# Designing a minibinder against a UspA family protein

The binder covers an exposed strand near the target's C-terminus, along with the helices and loops on either side. The target is a nucleotide-binding universal stress UspA family protein from Actinophytocola, possibly just one domain of it. All structures and binding effects here come from computational prediction, not measurement.

Target sequence: MRDYEVGKDGLAVIVVGVDGTPRALHAAAWASGLARRERARLVFVYVEPITSPAYWSPFGMATAAEAANELVAELRRTVADYLGSMGVQWELVHHRGDPAHGLEKVAEELHADCIVVGRGGGGVAKFLINDARRPVVVVP

Starting binder, 85 residues: HIRIKIILLDDGKKVAIIILKNGTIAIVLADEDEDDDEFFKEVEELTDGETVTEVLDKDELKRYSDAIIHIAKDVPDNDIELNLN

Predicted starting complex, target first:
């Protein structure tokens, strides 16, 4: 009975990693189709990488933060335009930290049923596979 | 150690199911025009060169079918279906 409700009621929360690259956007489109079919809430997670040399100084931090905010704004517009016709409930989370670890951490906080990522995300998929606490889907 | 199983779907698409140490799974989808060697190399790269070929029996395939159906299905580009015949 309880196993039926967890497995049979489908996915409630899907997390997908985004970074603005074409591969990540393709994975986001794939996750959008899954969310629509499952009537799941889709959470786009952008992890602003703070491990770059730009963050070693106050000037670098300010410039990197502004660029990240601009990327997030562009991602919101792109996702809103794409999903506006699909009726998928969605949100975009801006997290700061290591991209791979941050994605898993946000997925844990949201109690995500799975994480979707694209290939070639600088080792994000590989990290998630090696330390996954929930199902991971890697989209080409 | 991890276990890797390759599933060939009815339309010729491939899916790798990676069974992780803690019992959860990772699913790697193949690109439409990706040949077997390219796909297997991608899976090997994702798993730090770990390659385990296991014989997939139909009882084991059935156990993963619901997970694959719930996770791998999508619109627009995903029409992956398990053939359990």
């Amino acid at each position: 009975m309880r196993d039926y409700e967890v497995g049979k009621d489908g996915l409630a929360v899907i997390v997908v990693g985004v970074d603005g690259t074409p591969r990540a956007l393709h994975a986001a489109a794939w996750a959008s189709g899954l969310a629509r079919r499952e009537r799941a809430r889709l959470v786009f997670v952008y992890v602003e990488p703070i491990t770059s040399p730009a963050y070693w100084s106050p000037f670098g931090m300010a410039t990197a933060a502004e660029a990240a905010n601009e990327l997030v704004a562009e991602l919101r517009r792109t996702v809103a335009d794409y999903l506006g016709s699909m009726g998928v409930q969605w949100e975009l989370v801006h997290h700061r930290g290591d991209p791979a670890h941050g994605l898993e951490k946000v997925a844990e906080e949201l109690h995500a049923d799975c994480i979707v990522v694209g290939r070639g995300g600088g080792g994000v998929a590989k990290f998630l596979i090696n330390d996954a606490r929930r199902p991971v889907v890697v989209v080409p | 150690h991890i276990r890797i199983k390759i599933i060939l779907l009815d339309d010729g698409k491939k899916v790798a199911i990676i069974i992780l140490k803690n019992g959860t799974i990772a699913i790697v989808l193949a690109d439409e025009d990706e040949d077997d060697d390219e796909f297997f190399k991608e899976v090997e790269e994702l798993t730090d060169g770990e390659t385990v070929t296991e014989v997939l029996d139909k009882d084991e395939l059935k156990r993963y079918s619901d997970a694959i159906i719930h996770i791998a299905k999508d619109v627009p580009d995903n029409d992956i279906e398990l053939n359990l015949n």

The binder's third strand pairs with the backbone of target Val136 and Val138, while its first helix lies against Lys126 and Ile129. Mutations are always in the binder, and each variant is compared with the working design, the best so far.

## 1. Positions 27 and 76

Isoleucine 27 to valine changes a residue paired with target Val136 and Val138; proline 76 to alanine changes one without steady contact. The modelled interface improves, and both are carried forward. The pairing survives as the binder shifts, letting its Asp48 hydrogen-bond to target Asn130. Either mutation could be responsible.

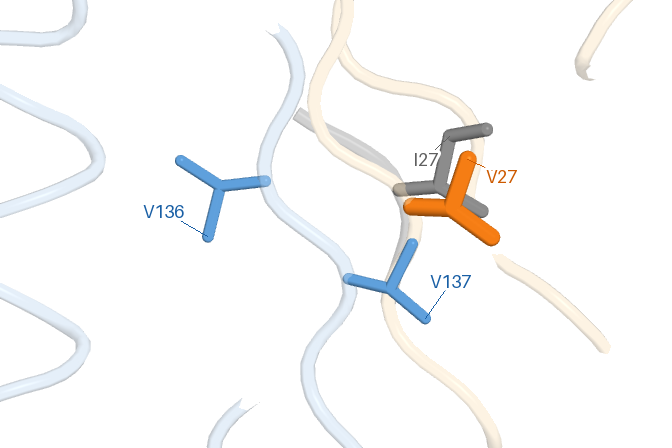
Isoleucine 27 to valine beside target Val136 and Val137, with the old side chain gray, the new orange and the target blue. Only one of the repeated predictions is pictured each time, with dashes for its possible hydrogen bonds; a bond that most other predictions lack is treated as absent in the text.

## 2. Positions 25, 39, 46 and 69

This variant combines isoleucine 25 to leucine, phenylalanine 39 to methionine, leucine 46 to phenylalanine and isoleucine 69 to threonine. Ile25 pairs with target Val136, Phe39 grazes Arg119, Leu46 rests on Ala125, Lys126 and Ile129, and Ile69 lacks steady contact. Predicted binding is sharply reduced. The binder cannot be placed reliably, leaving no contacts to interpret.

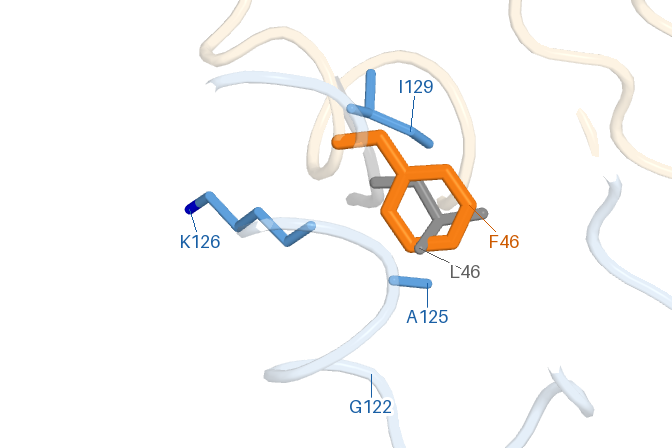
Leucine 46 to phenylalanine near target Ala125, Lys126 and Ile129.

## 3. Positions 73 and 80

Lysine 73 to asparagine alters a residue whose backbone bonds to target Tyr4; isoleucine 80 to leucine alters a loop residue without a steady partner. Predicted binding is essentially unchanged, so the working design stays. The Tyr4 bond goes and Leu80 brushes target Trp30 and Pro140, with gains and losses apparently balancing.

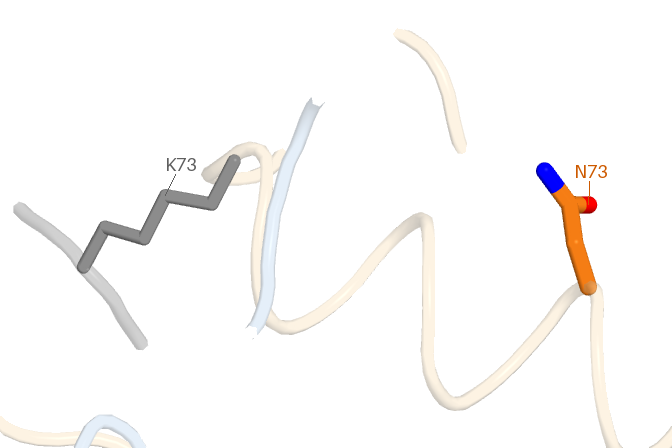
Lysine 73 to asparagine, with the old binder overlaid on the new pose and no target residue close enough to draw.

## 4. Positions 22, 45, 46 and 74

The mutations are asparagine 22 to aspartate, glutamate 45 to tryptophan, leucine 46 to alanine and aspartate 74 to glutamate. Asn22 bonds to target Ala132's backbone, Glu45 grazes Lys126, Leu46 covers Ile129, and Asp74 has no steady contact. The modelled interface deteriorates badly. Trp45 meets target Lys126 and Glu74 forms a salt bridge with Arg37, but losing the Ala132 bond and leucine's packing probably costs more.

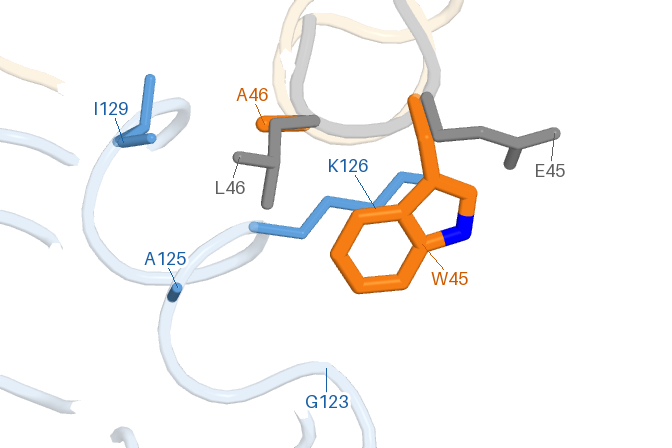
Leucine 46 to alanine and glutamate 45 to tryptophan near target Lys126 and Ile129.

## 5. Positions 27, 34, 46 and 73

Valine 27 to alanine, in the paired strand, joins glutamate 34 to aspartate, leucine 46 to isoleucine and lysine 73 to glycine. The latter three originally contact target Arg119, the Ile129 helix and Tyr4, respectively. The variant underperforms heavily in silico. Strand pairing and the Arg119 salt bridge persist, but the Tyr4 bond goes and Ile46 only skims the helix, perhaps because it branches too near the backbone.

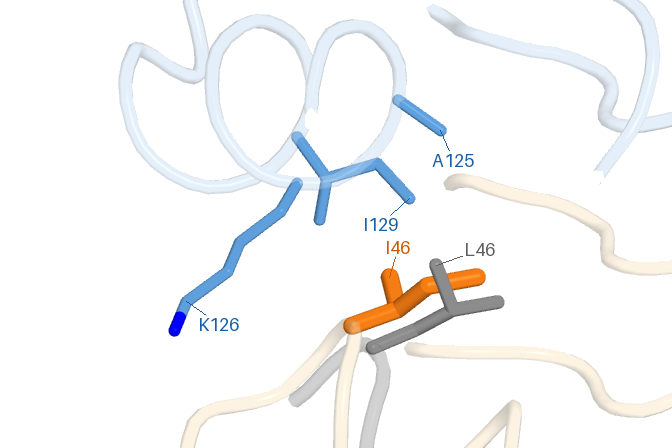
Leucine 46 to isoleucine beside target Ala125, Lys126 and Ile129.

## 6. Positions 27, 34, 45 and 48

Valine 27 to alanine and glutamate 34 to aspartate return, with glutamate 45 to glutamine and aspartate 48 to proline. Glu45 grazes target Lys126, while Asp48 bonds to Lys126 and Asn130. The set is predicted to diminish binding. Pro48 touches Lys126 but loses both polar links, and alanine's weaker strand preference may add to the cost.

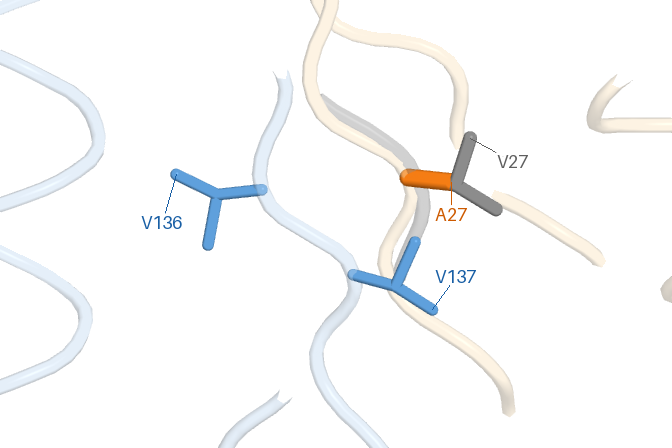
Valine 27 to alanine beside target Val136 and Val137.

## 7. Positions 26, 47, 78 and 79

Here we have alanine 26 to serine, threonine 47 to valine, asparagine 78 to histidine and aspartate 79 to glycine. Ala26 sits against target Ile129, Thr47 grazes it, and the others lack steady contacts. Predicted binding is improved, and all four enter the working design. Ser26 hydrogen-bonds to target Val136's backbone, His78 reaches Arg37, and binder Glu42 gains a salt bridge with Arg119. A small hydroxyl plausibly suits the strand edge, though its contribution isn't isolated.

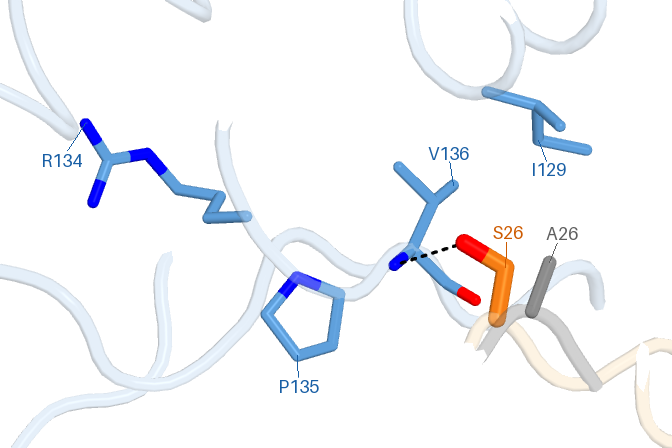
Alanine 26 to serine near target Ile129 and Val136.

## 8. Positions 20, 26, 82 and 85

Leucine 20 to arginine and serine 26 to isoleucine change residues contacting target Ala132 and Val136. Leucine 82 to asparagine and asparagine 85 to leucine change ones touching target His26 and, faintly, Tyr82. The modelled interface deteriorates severely. Arg20 finds target backbone partners, but binder Asn22 and Thr24 lose contacts with Ala132, and Ile26 cannot supply serine's hydrogen bond. These losses likely dominate.

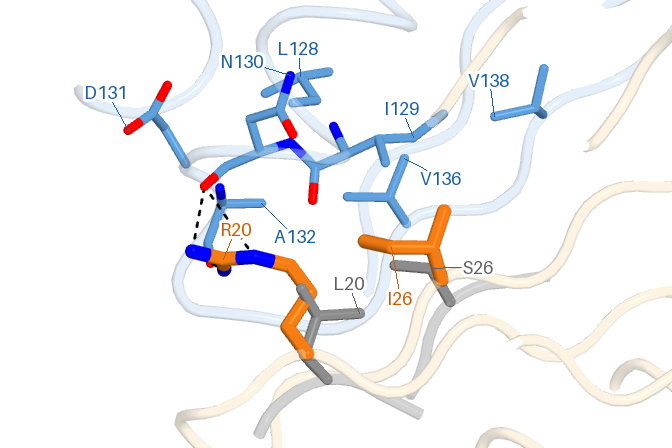
Leucine 20 to arginine and serine 26 to isoleucine near target Ile129, Ala132 and Val136.

## 9. Positions 20, 46, 70 and 83

Leucine 20 to arginine reappears with leucine 46 to tyrosine, histidine 70 to arginine and asparagine 83 to glycine. Leu20 touches target Ala132, Leu46 Lys126 and Ile129, and His70 Glu38; Asn83 has no steady partner. Predicted binding is reduced. Tyr46 reaches target Val138 and Arg70 forms a salt bridge with Glu38, yet binder Asn22 and Thr24 again lose their hold on Ala132, suggesting Arg20 displaces them.

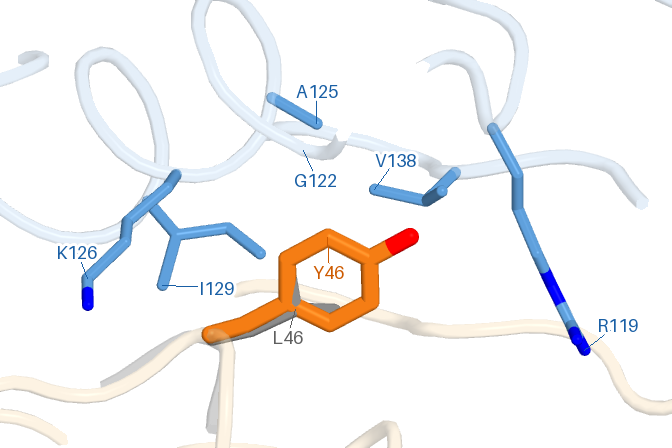
Leucine 46 to tyrosine among target Ala125, Lys126, Ile129 and Val138.

## 10. Positions 26, 27, 48 and 64

Serine 26 to phenylalanine and valine 27 to isoleucine alter the strand bonded to target Val136. They come with aspartate 48 to glutamate, at the Lys126 salt bridge, and tyrosine 64 to valine, where tyrosine grazes target Met1. This underperforms by a wide margin in silico. Phe26 contacts target Leu128 and Ile129, but serine's bond, the Lys126 bridge and binder Leu46's contact with Ile129 vanish. The ring may crowd its neighbours.

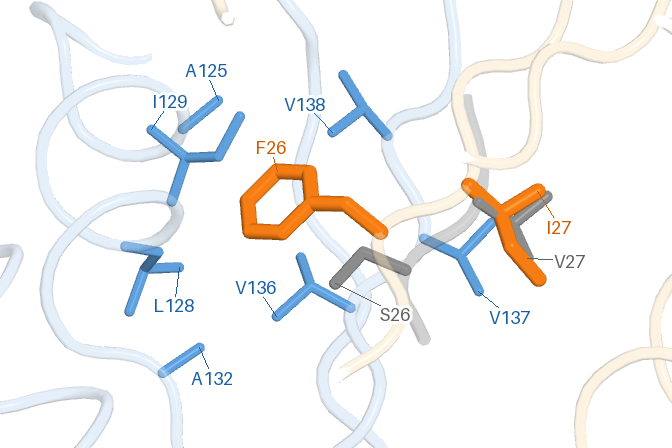
Serine 26 to phenylalanine and valine 27 to isoleucine near target Leu128, Ile129, Val136 and Val137.

## 11. Positions 25, 34, 46 and 67

The mutations are isoleucine 25 to tyrosine, glutamate 34 to lysine, leucine 46 to methionine and alanine 67 to tyrosine. Ile25 and Ala67 lightly touch target Val136 and Leu11, Glu34 pairs with Arg119, and Leu46 covers Ile129. Predicted binding holds level, and nothing is kept. Flexible Met46 retains the Ile129 contact, while Tyr67's packing against target Tyr4, Leu11 and Pro135 may offset the lost salt bridge.

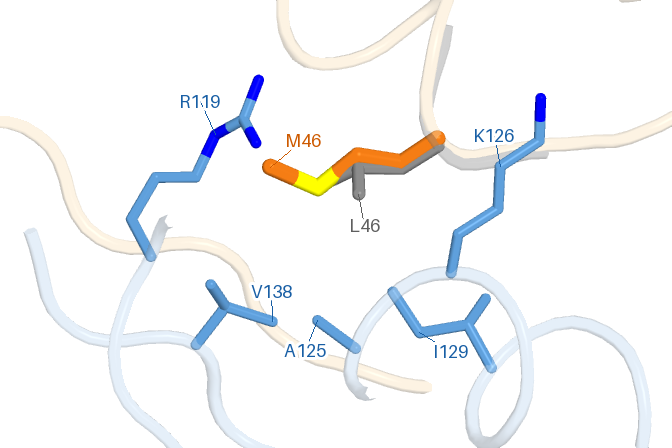
Leucine 46 to methionine near target Arg119, Ile129 and Val138.

## 12. Positions 28, 30, 31 and 67

Valine 28 to isoleucine and aspartate 31 to glutamate change residues resting on target Val138 and Pro140. Alanine 30 to serine and alanine 67 to threonine change ones grazing Arg119 and Leu11. The modelled interface is about as good, so the working design stands. Ile28 adds target Ile129 and Thr67 sits closer to Leu11, but these conservative swaps largely preserve existing contacts.

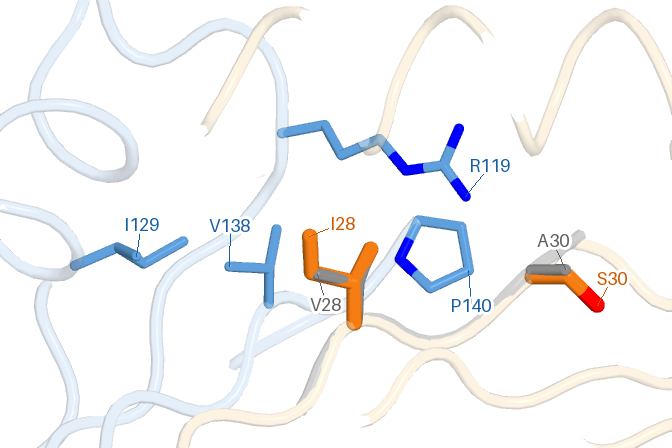
Valine 28 to isoleucine and alanine 30 to serine near target Ile129, Val138 and Pro140.

## 13. Positions 26, 30, 66 and 80

Serine 26 to asparagine accompanies alanine 30 to serine, aspartate 66 to glutamate and isoleucine 80 to valine. Ser26 bonds to target Val136, Ala30 and Ile80 touch Pro140, and Asp66 grazes Lys8. The variant underperforms in silico. Asn26 keeps the hydrogen bond and Glu66 meets Lys8, while binder Leu84 loses target Ala29. The contacts offer no clear explanation.

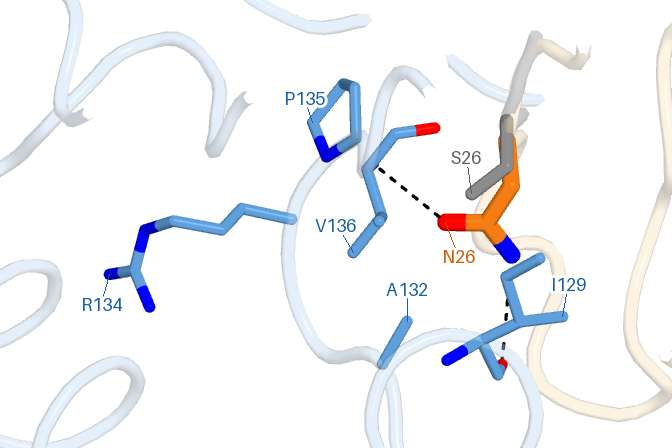
Serine 26 to asparagine near target Ile129 and Val136.

## 14. Positions 52 and 67

Valine 52 to glutamate, at a site without steady contact, joins alanine 67 to threonine, where alanine brushes target Leu11. Predicted binding is unchanged, and neither is adopted. Thr67 again settles against Leu11, apparently adding little, and Glu52 finds no partner.

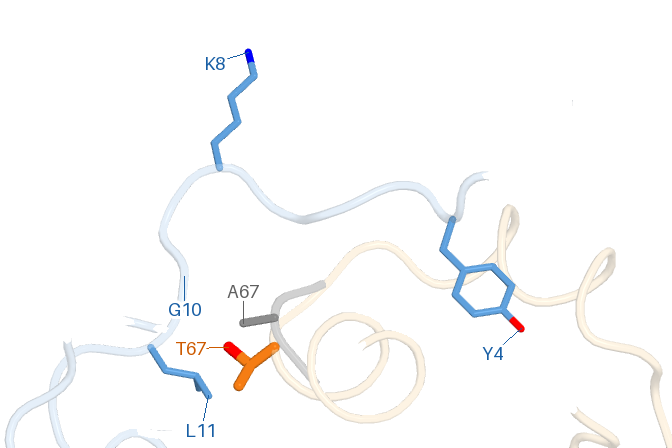
Alanine 67 to threonine near target Gly10 and Leu11.

## 15. Positions 20 and 28

Leucine 20 to glycine and valine 28 to proline replace side chains lying against target Ala132 and Val138. The pair is predicted to diminish binding greatly. Gly20 loses contact, Pro28 only skims Val138, and binder Asn22 loses its Ala132 bond. Both replacements are poor strand formers, so the binder's sheet probably suffers too.

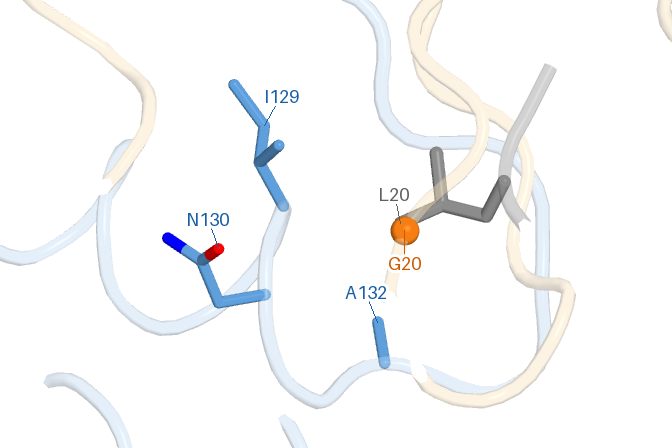
Leucine 20 to glycine near target Ile129, Asn130 and Ala132.

## 16. Positions 24, 25, 29 and 31

This variant carries threonine 24 to isoleucine, isoleucine 25 to tyrosine, leucine 29 to phenylalanine and aspartate 31 to phenylalanine. Thr24 bonds to target Ala132, Ile25 grazes Val136, Leu29 touches Trp30 and Val137, and Asp31 meets Pro140. The modelled interface deteriorates. Both phenylalanines add packing, but Ile24 loses the hydrogen bond and binder His70 loosens against target Glu38. Extra hydrophobic contact seemingly fails to compensate.

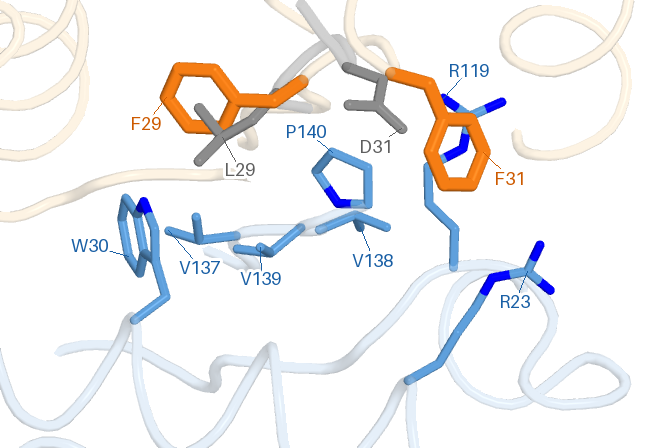
Leucine 29 to phenylalanine and aspartate 31 to phenylalanine near target Arg23, Trp30 and Pro140.

## 17. Positions 29, 31, 70 and 82

Leucine 29 to isoleucine, aspartate 31 to glutamate, histidine 70 to arginine and leucine 82 to proline alter residues contacting target Trp30, Pro140, Glu38 and His26, respectively. Together they are predicted to boost binding and become the working design. Glu31 and Arg70 form salt bridges with target Arg23 and Glu38, Ile29 touches Trp30 and Pro140, and Pro82 nestles against His26, Ala29 and Trp30. Glu31 and Arg70 appeared earlier without a net gain, so the combination may matter.

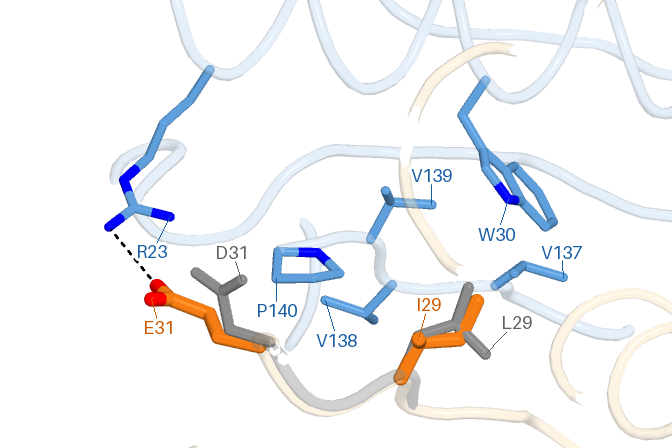
Leucine 29 to isoleucine and aspartate 31 to glutamate near target Arg23, Trp30 and Pro140.

## 18. Positions 18, 46, 78 and 81

Isoleucine 18 to serine and leucine 46 to arginine change residues touching target Ile129, the former only lightly. Histidine 78 to leucine and glutamate 81 to glutamine change ones against Arg37 and near Trp30. Predicted binding is drastically reduced. No dependable complex emerges, so the cause is uncertain, though arginine would be an awkward neighbour for target Ile129 and the positively charged Lys126.

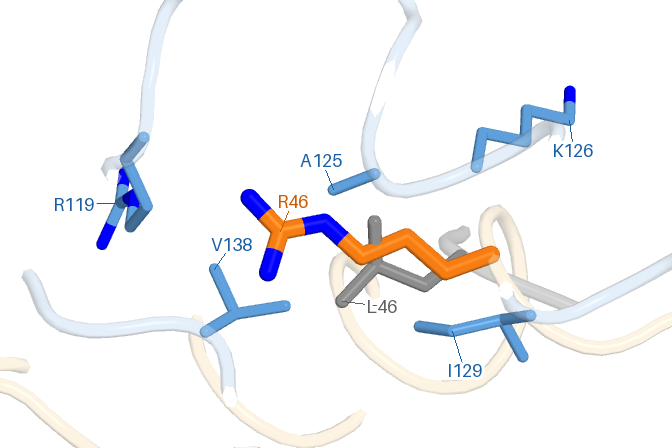
Leucine 46 to arginine near target Arg119, Lys126 and Ile129.

## What this target wants

The best design is variant 17, which includes the mutations from variants 1 and 7. Its modelled interface is confident and far better than the starting one.

Final sequence: HIRIKIILLDDGKKVAIIILKNGTISVVIAEEDEDDDEFFKEVEELVDGETVTEVLDKDELKRYSDAIIRIAKDVADHGIEPNLN

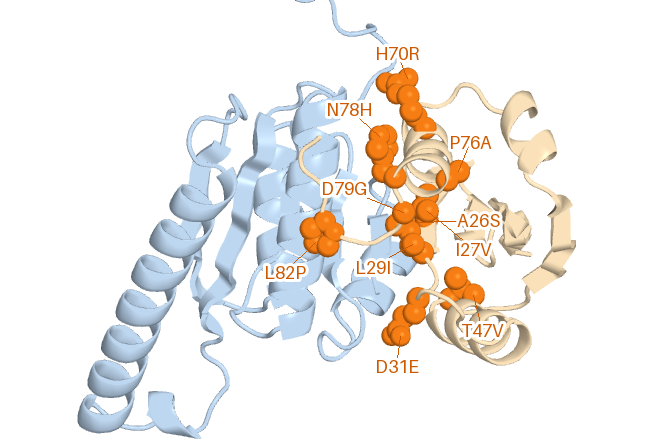
The final complex, with the target pale blue, the binder pale orange and side chains that differ from the start as orange spheres.

Although mutations were always tested in groups, the predictions favor a compact strand along target Val136 and Val138: a small hydrogen-bonding serine at binder position 26, then β-branched residues at 27 to 29. They favor leucine at 46 against target Ile129, with methionine apparently tolerated, and Leu20, Asn22 and Thr24 together around target Ala132.

Around that core, they favor complementary charges: binder Glu31 for target Arg23, Glu34 and Glu42 for Arg119, Asp48 for Lys126, Arg70 for Glu38 and Asp74 for Arg37. Binder Ile71 and Pro82 supply nonpolar contact with target Trp30.

The predictions argue against larger side chains at binder position 26, alanine at 27, proline at 28, arginine or glycine at 20, and replacing Asp48. Small, β-branched, aromatic or positively charged residues at 46 also appear only in variants with reduced predicted binding.